Nanobody mutants against 3-deoxy-manno-octulosonate cytidylyltransferase

The surface covered by this nanobody lies mostly near the target's C-terminus, where a helix and the loop leading into it display hydrophobic side chains among charged ones. The target is 3-deoxy-manno-octulosonate cytidylyltransferase from the Bacteroidota/Chlorobiota group. All structures and binding effects here are inferred by computation, not observed in experiments.

Target sequence: MKFLGIIPARYASTRFPGKPLADMDGRPMIRRVYEQVIETVDRLYVATDDARIEAAVKAFGGEVVMTSEAHRSGTDRCHEACTKVGEEFDVVINIQGDEPFIRPQQIERLKECFSSPEVQIATLAKAFAKDGDFEATLFNPNTPKVVMNKNGDALYFSRSIIPYIRGKIHTEWLAQHVFYKHIGLYAYRADVLSKIARLPQSSLEQAESLEQLRWLENGYRIRVGITEQETIGIDTPDDMERAIAFLRSRAK

Starting nanobody sequence: QVKLEESGGGLVQAGGSLRLSCAASGRTFSIILEGWFRQTPGKERELVAAISSNGGFIHYADSVKGRFTISRDNAKSTVYLQMNSLKPEDTAVYYCAALLRRSAPDYWGPGTQVTVSS

Residues are numbered sequentially along each chain, without an antibody numbering scheme. In the starting model, binder Leu33 (CDR1) and Leu99 (CDR3) lie against target Ala243 and Phe246 on the helix, while binder Ile32 meets target Ile232 and Ile234 in the preceding loop. CDR3 also makes polar contacts with target Asp235, Asp239 and Arg242. Each mutant is compared with the parent, meaning the best design up to that point.

S52T, in CDR2, leaves the binder's predicted hold on the target about as it was. Ser52 has no consistent contact, whereas threonine, with its extra methyl group, reaches target Phe101 and Ile232. Binder His59 also comes up against target Asp25. These contacts bring no clear advantage, and the starting design remains the parent.

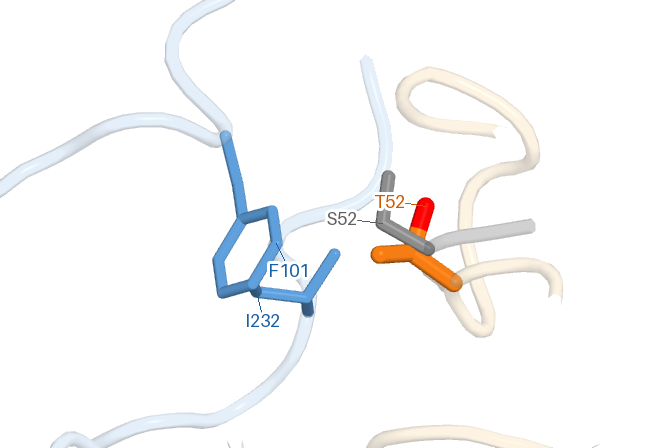
S52T beside target Phe101 and Ile232, with the old side chain in gray, the new one in orange and target residues in blue. In every panel, a dashed line is a polar contact in that particular model; only those that persist from model to model count as bonds in the text.

For the F57W mutant, the interface is predicted to bind better. Phe57, in CDR2, rests against target Phe101 and Leu247, and tryptophan keeps both while adding Ile232. The larger ring probably covers this hydrophobic patch more fully. Elsewhere, binder Phe37 gains target Ser249, binder His59 gains target Asp25, and binder Glu44 moves from target Lys252 to Arg250. This mutant becomes the parent.

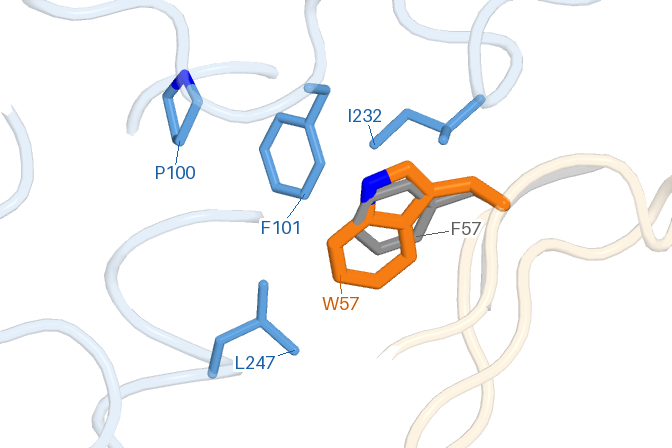
F57W with target Pro100, Phe101, Ile232 and Leu247, the old binder superimposed on the new pose.

All told, the R102G mutant is expected to bind about as strongly as the parent. Arg102, in CDR3, touches target Ala136 and hydrogen-bonds through its backbone to target Asp239. Glycine gives up Ala136, keeps that bond and adds a backbone bond to target Arg242. The main chain may matter more than the side chain here. The mutation is not kept.

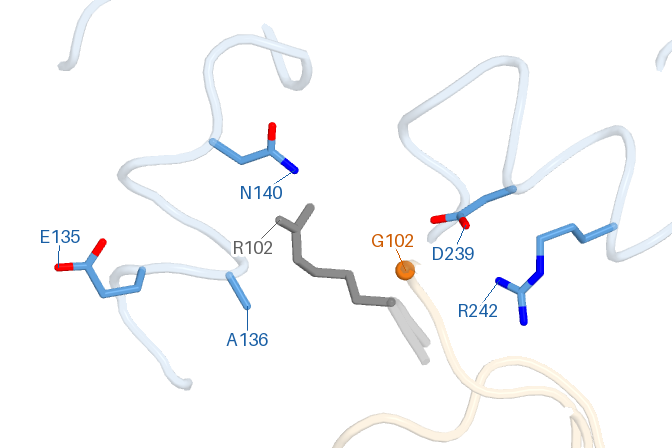
R102G with target Glu135, Ala136, Asn140, Asp239 and Arg242.

A50I leaves the predicted hold far looser. Ala50, in CDR2, only grazes target Leu247, and with isoleucine the complex cannot be modelled reliably. There are no new contacts to interpret, but a bulky, branched side chain may not fit where the helix approaches the binder. Ala50 stays.

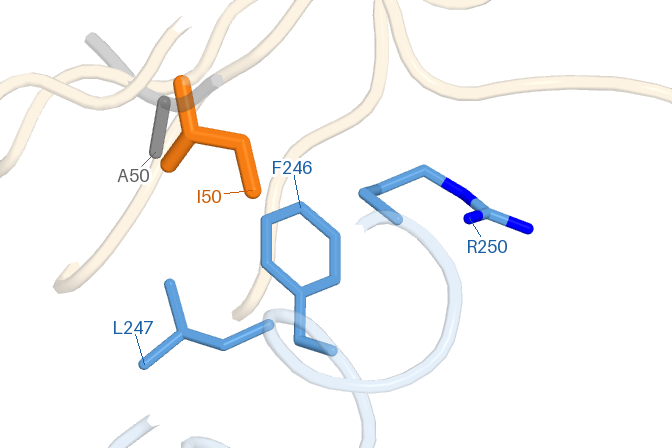
A50I with target Phe246, Leu247 and Arg250.

For the G35Y mutant, the interface is computed to bind far worse. Gly35, in CDR1, makes only glancing contact with target Phe246, and the tyrosine mutant has no dependable bound arrangement. Glycine plausibly leaves room for the target's ring, room that a tyrosine would take up. The parent is unchanged.

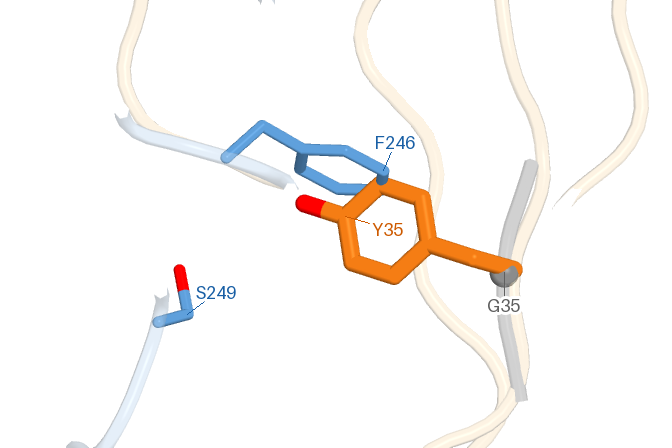
G35Y with target Phe246 and Ser249, the mutant superimposed on the parent's pose.

The G56Y mutant is predicted to bind much as the parent does. Gly56, in CDR2, forms a backbone hydrogen bond to target Arg103. Tyrosine preserves it and also lies against that arginine. Aromatic rings often pair well with arginine, but no net benefit appears here, and Gly56 is retained.

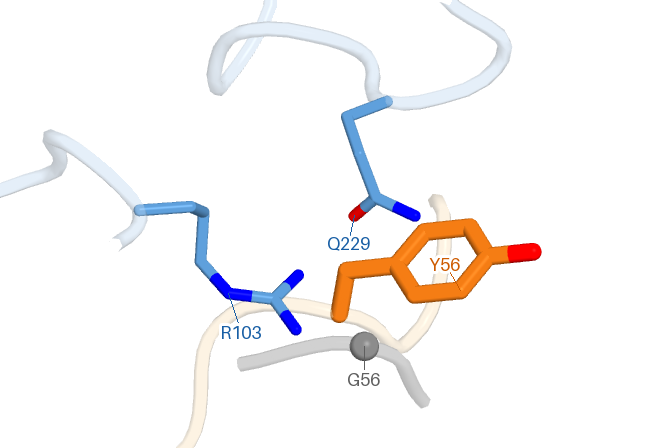
G56Y with target Arg103 and Gln229.

W57L loosens the modelled hold on the target. Leucine still meets target Phe101 and Leu247, but trades Ile232 for Arg32. Binder Ser52 likewise shifts from target Ile232 to Phe101, and the bond from binder Gly56 to target Arg103 disappears, as does the contact of binder Phe37 with target Ser249. New contacts from binder Phe29 and Asn54 apparently do not compensate. Together with F57W, this suggests that the patch suits a broad aromatic side chain. Trp57 stays.

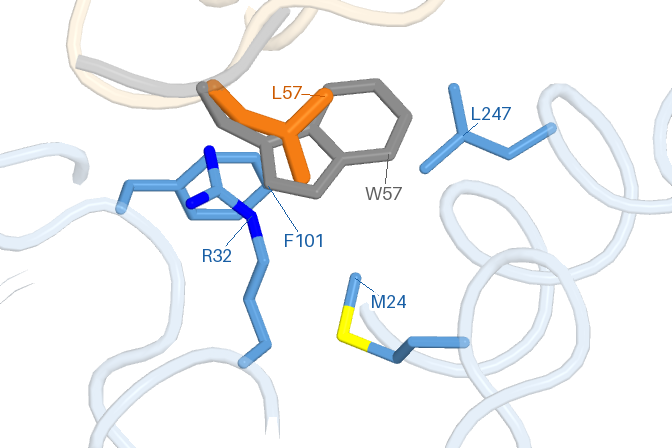
W57L with target Met24, Arg32, Phe101 and Leu247, the old binder superimposed on the new pose.

For the R101K/S103E mutant, both changes in CDR3, the interface is predicted to bind better. Binder Arg101 has a salt bridge to target Asp235 and a hydrogen bond to the backbone of target Gly233, while lysine only brushes Gly233, Asp239 and Arg242. Binder Glu103 keeps the backbone bond that serine makes to target Arg242. A negative charge near that arginine could help, but the contacts do not explain the gain, and neither mutation is tested alone. Both pass into the new parent.

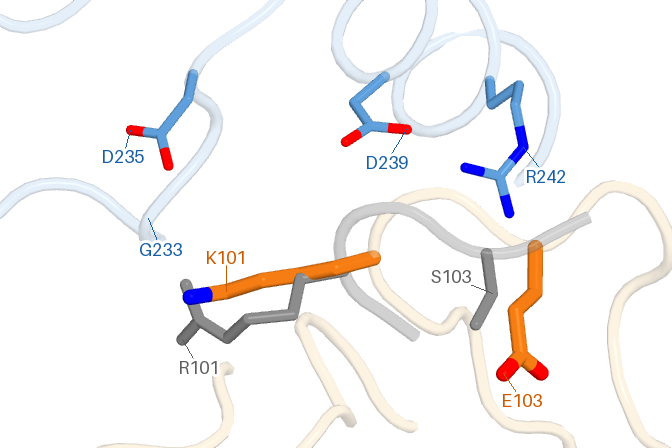
R101K/S103E with target Gly233, Asp235, Asp239 and Arg242.

Overall, the A98V mutant is expected to bind the target more weakly. At this CDR3 position, alanine and valine both lie at the fringe of target Phe246, so the contacts offer no explanation. The branched side chain might disturb the base of the loop. Ala98 is kept.

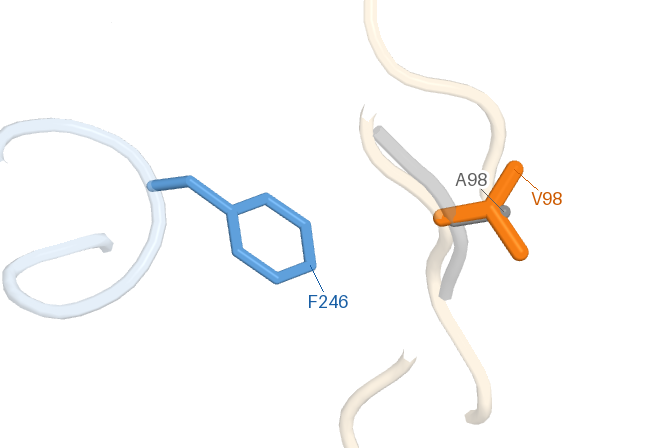
A98V with target Phe246.

R102F leaves the predicted hold looser than the parent's. Phenylalanine keeps the backbone bond to target Asp239 and adds contact with target Ala136, while binder Leu47 loses target Asp25. Since glycine is tolerated here in an earlier parent, losing the charge is unlikely to be the whole cause. A rigid hydrophobic ring may sit poorly at this polar edge. The mutation is dropped.

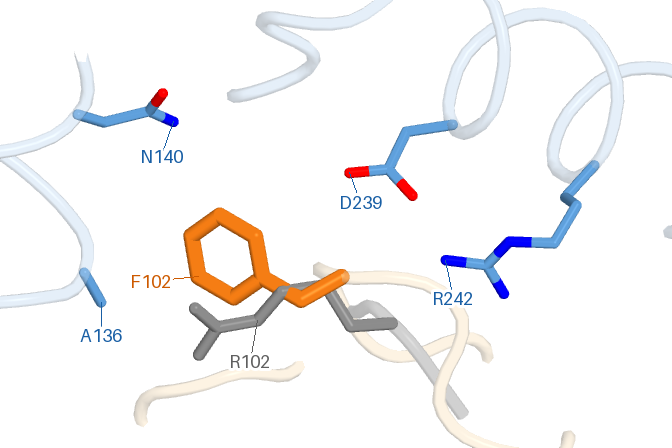
R102F with target Ala136, Asn140, Asp239 and Arg242.

For the R102G/A104P mutant, the modelled interface binds worse. Gly102 retains the backbone bond to target Asp239, and Pro104, like alanine, is only marginally in contact with target Arg242. However, binder Leu100 loses its backbone bond to Arg242. Proline may constrain CDR3 unfavorably, but R102G alone was tested on a different parent, so the loss cannot be assigned to either mutation. Neither is kept.

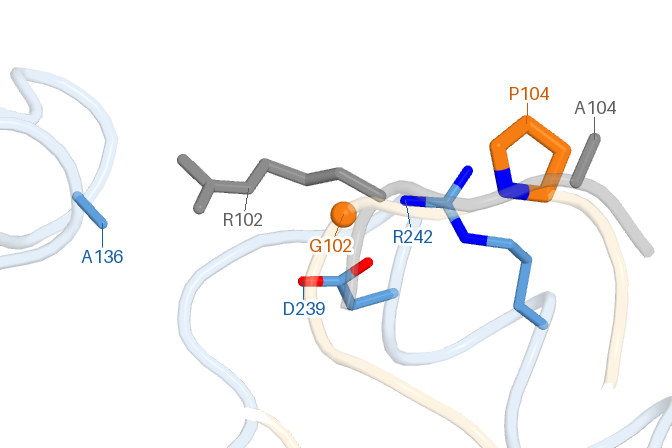
R102G/A104P with target Ala136, Asp239 and Arg242.

All told, the I32L mutant is predicted to bind more weakly. In the parent, Ile32 of CDR1 sits against target Ile232, whereas leucine meets target Asp239 instead. The two side chains are the same size, so shape probably matters: moving the branch point exchanges a hydrophobic partner for a charged one. Ile32 stays.

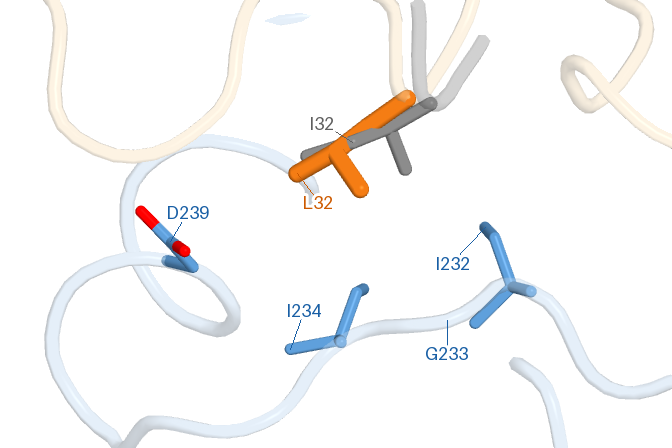
I32L with target Ile232, Gly233, Ile234 and Asp239.

G56Y, now on the parent carrying R101K/S103E, leaves the computed hold looser. Tyrosine contacts target Arg103 and Gln229, but this time the backbone hydrogen bond to Arg103 is lost. That bond survives in the earlier, neutral G56Y mutant, which suggests that it is worth more than the ring's added contacts. The parent keeps glycine.

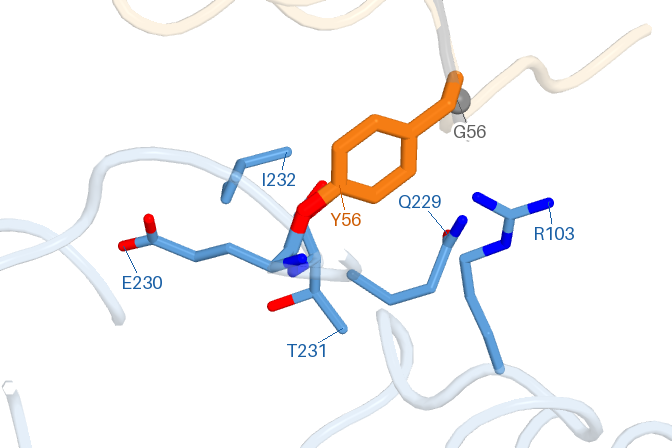
G56Y with target Arg103, Gln229, Glu230, Thr231 and Ile232.

For S52T on the current parent, the interface is predicted to bind about the same. Ser52 already touches target Ile232 and threonine does too, while binder Leu33 loses its contact with that residue. Either small hydroxyl side chain seems acceptable, and serine remains.

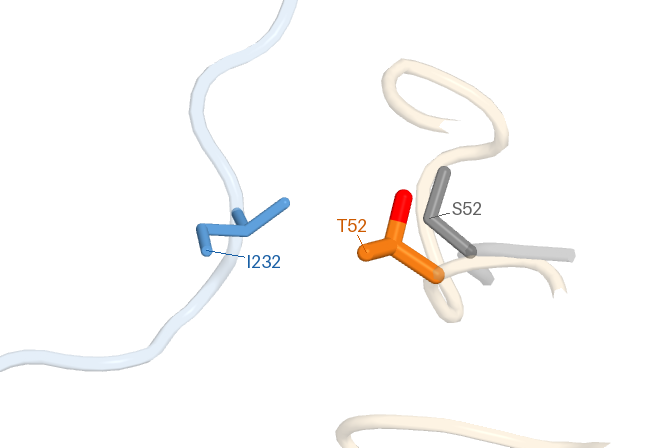
S52T with target Ile232.

The A104S mutant is expected to bind the target about as well as the parent. Alanine and serine both just skim target Arg242, and the added hydroxyl finds no steady partner on the target. The mutation is not carried forward.

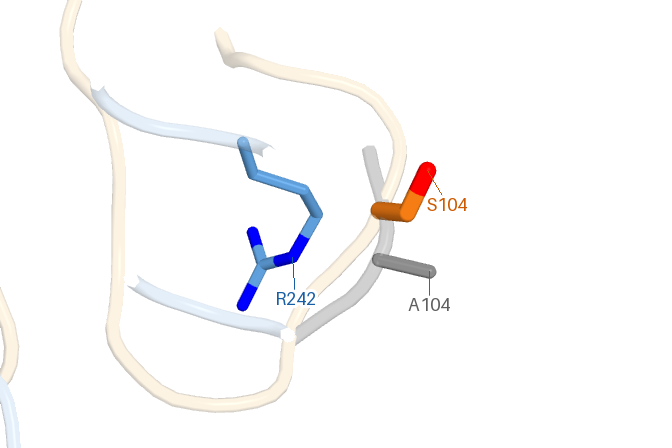
A104S with target Arg242.

S53G leaves the binder's predicted hold on the target tighter. Neither serine nor glycine at this CDR2 position has a lasting target contact, so direct interactions do not account for the result. Glycine allows backbone angles that serine disfavors, which might help neighboring residues settle against the target. This mutant becomes the parent.

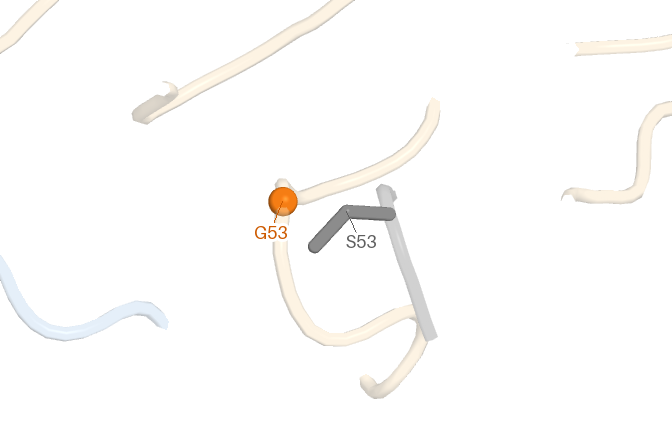
S53G, with no target residue near enough to be drawn.

For the F29Y/L33I mutant, both changes in CDR1, the interface is predicted to bind far worse. In the parent, Phe29 has no consistent target contact, while Leu33 nestles among target Ile232, Ala243, Phe246 and Leu247. The mutant yields no trustworthy model of the complex. Reshaping so central a side chain as Leu33 is a plausible cause, but the two mutations are not separated, and both are discarded.

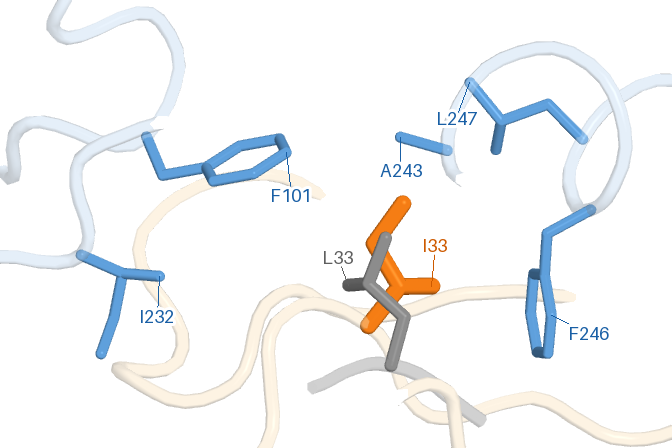
L33I with target Phe101, Ile232, Ala243, Phe246 and Leu247.

The best design overall is S53G/F57W/R101K/S103E. It is predicted to bind far better than the starting nanobody, although its modelled interface is only moderately certain.

Final nanobody sequence: QVKLEESGGGLVQAGGSLRLSCAASGRTFSIILEGWFRQTPGKERELVAAISGNGGWIHYADSVKGRFTISRDNAKSTVYLQMNSLKPEDTAVYYCAALLKREAPDYWGPGTQVTVSS

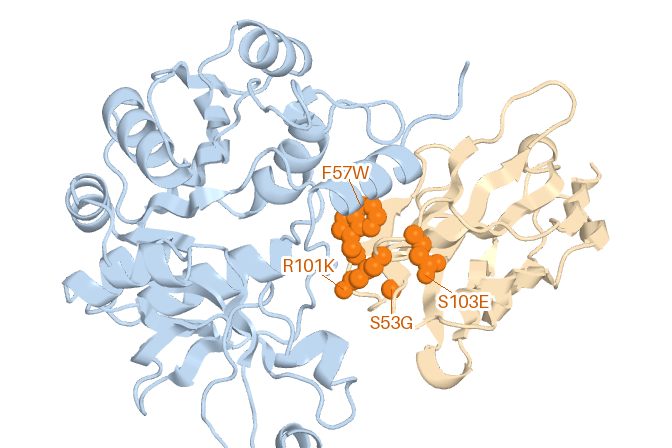
The whole final complex, with the target in pale blue, the binder in pale orange and side chains that differ from the start as orange spheres.

The predictions favor a binder that covers the hydrophobic surface formed by target Phe101, Ile232, Ala243, Phe246 and Leu247. Binder Leu33 and Leu99 supply aliphatic side chains against the helix, with Phe37 and Ala97 also meeting target Phe246. Position 57 does best with a large aromatic side chain, tryptophan ahead of phenylalanine and leucine, and position 32 prefers isoleucine to leucine beside target Ile232.

Around that core, the favored design makes polar contacts. Binder Gly56 bonds through its backbone to target Arg103, binder His59 hydrogen-bonds to target Asp25, and binder Asp62 pairs with target Arg27. Binder Arg102 bonds to target Asp239 and, in the final model, forms a salt bridge with Asp235. Glycine at binder position 53 and the Lys101/Glu103 pair are also favored, for reasons the contacts leave open.

The predictions argue against added bulk at binder Gly35, Ala50 and Ala98, where a light touch on the helix does not seem to mean spare room. They also disfavor phenylalanine at position 102 and the combinations R102G/A104P and F29Y/L33I. Extra contact at positions 52 and 56 brings no predicted gain, so small residues suffice there.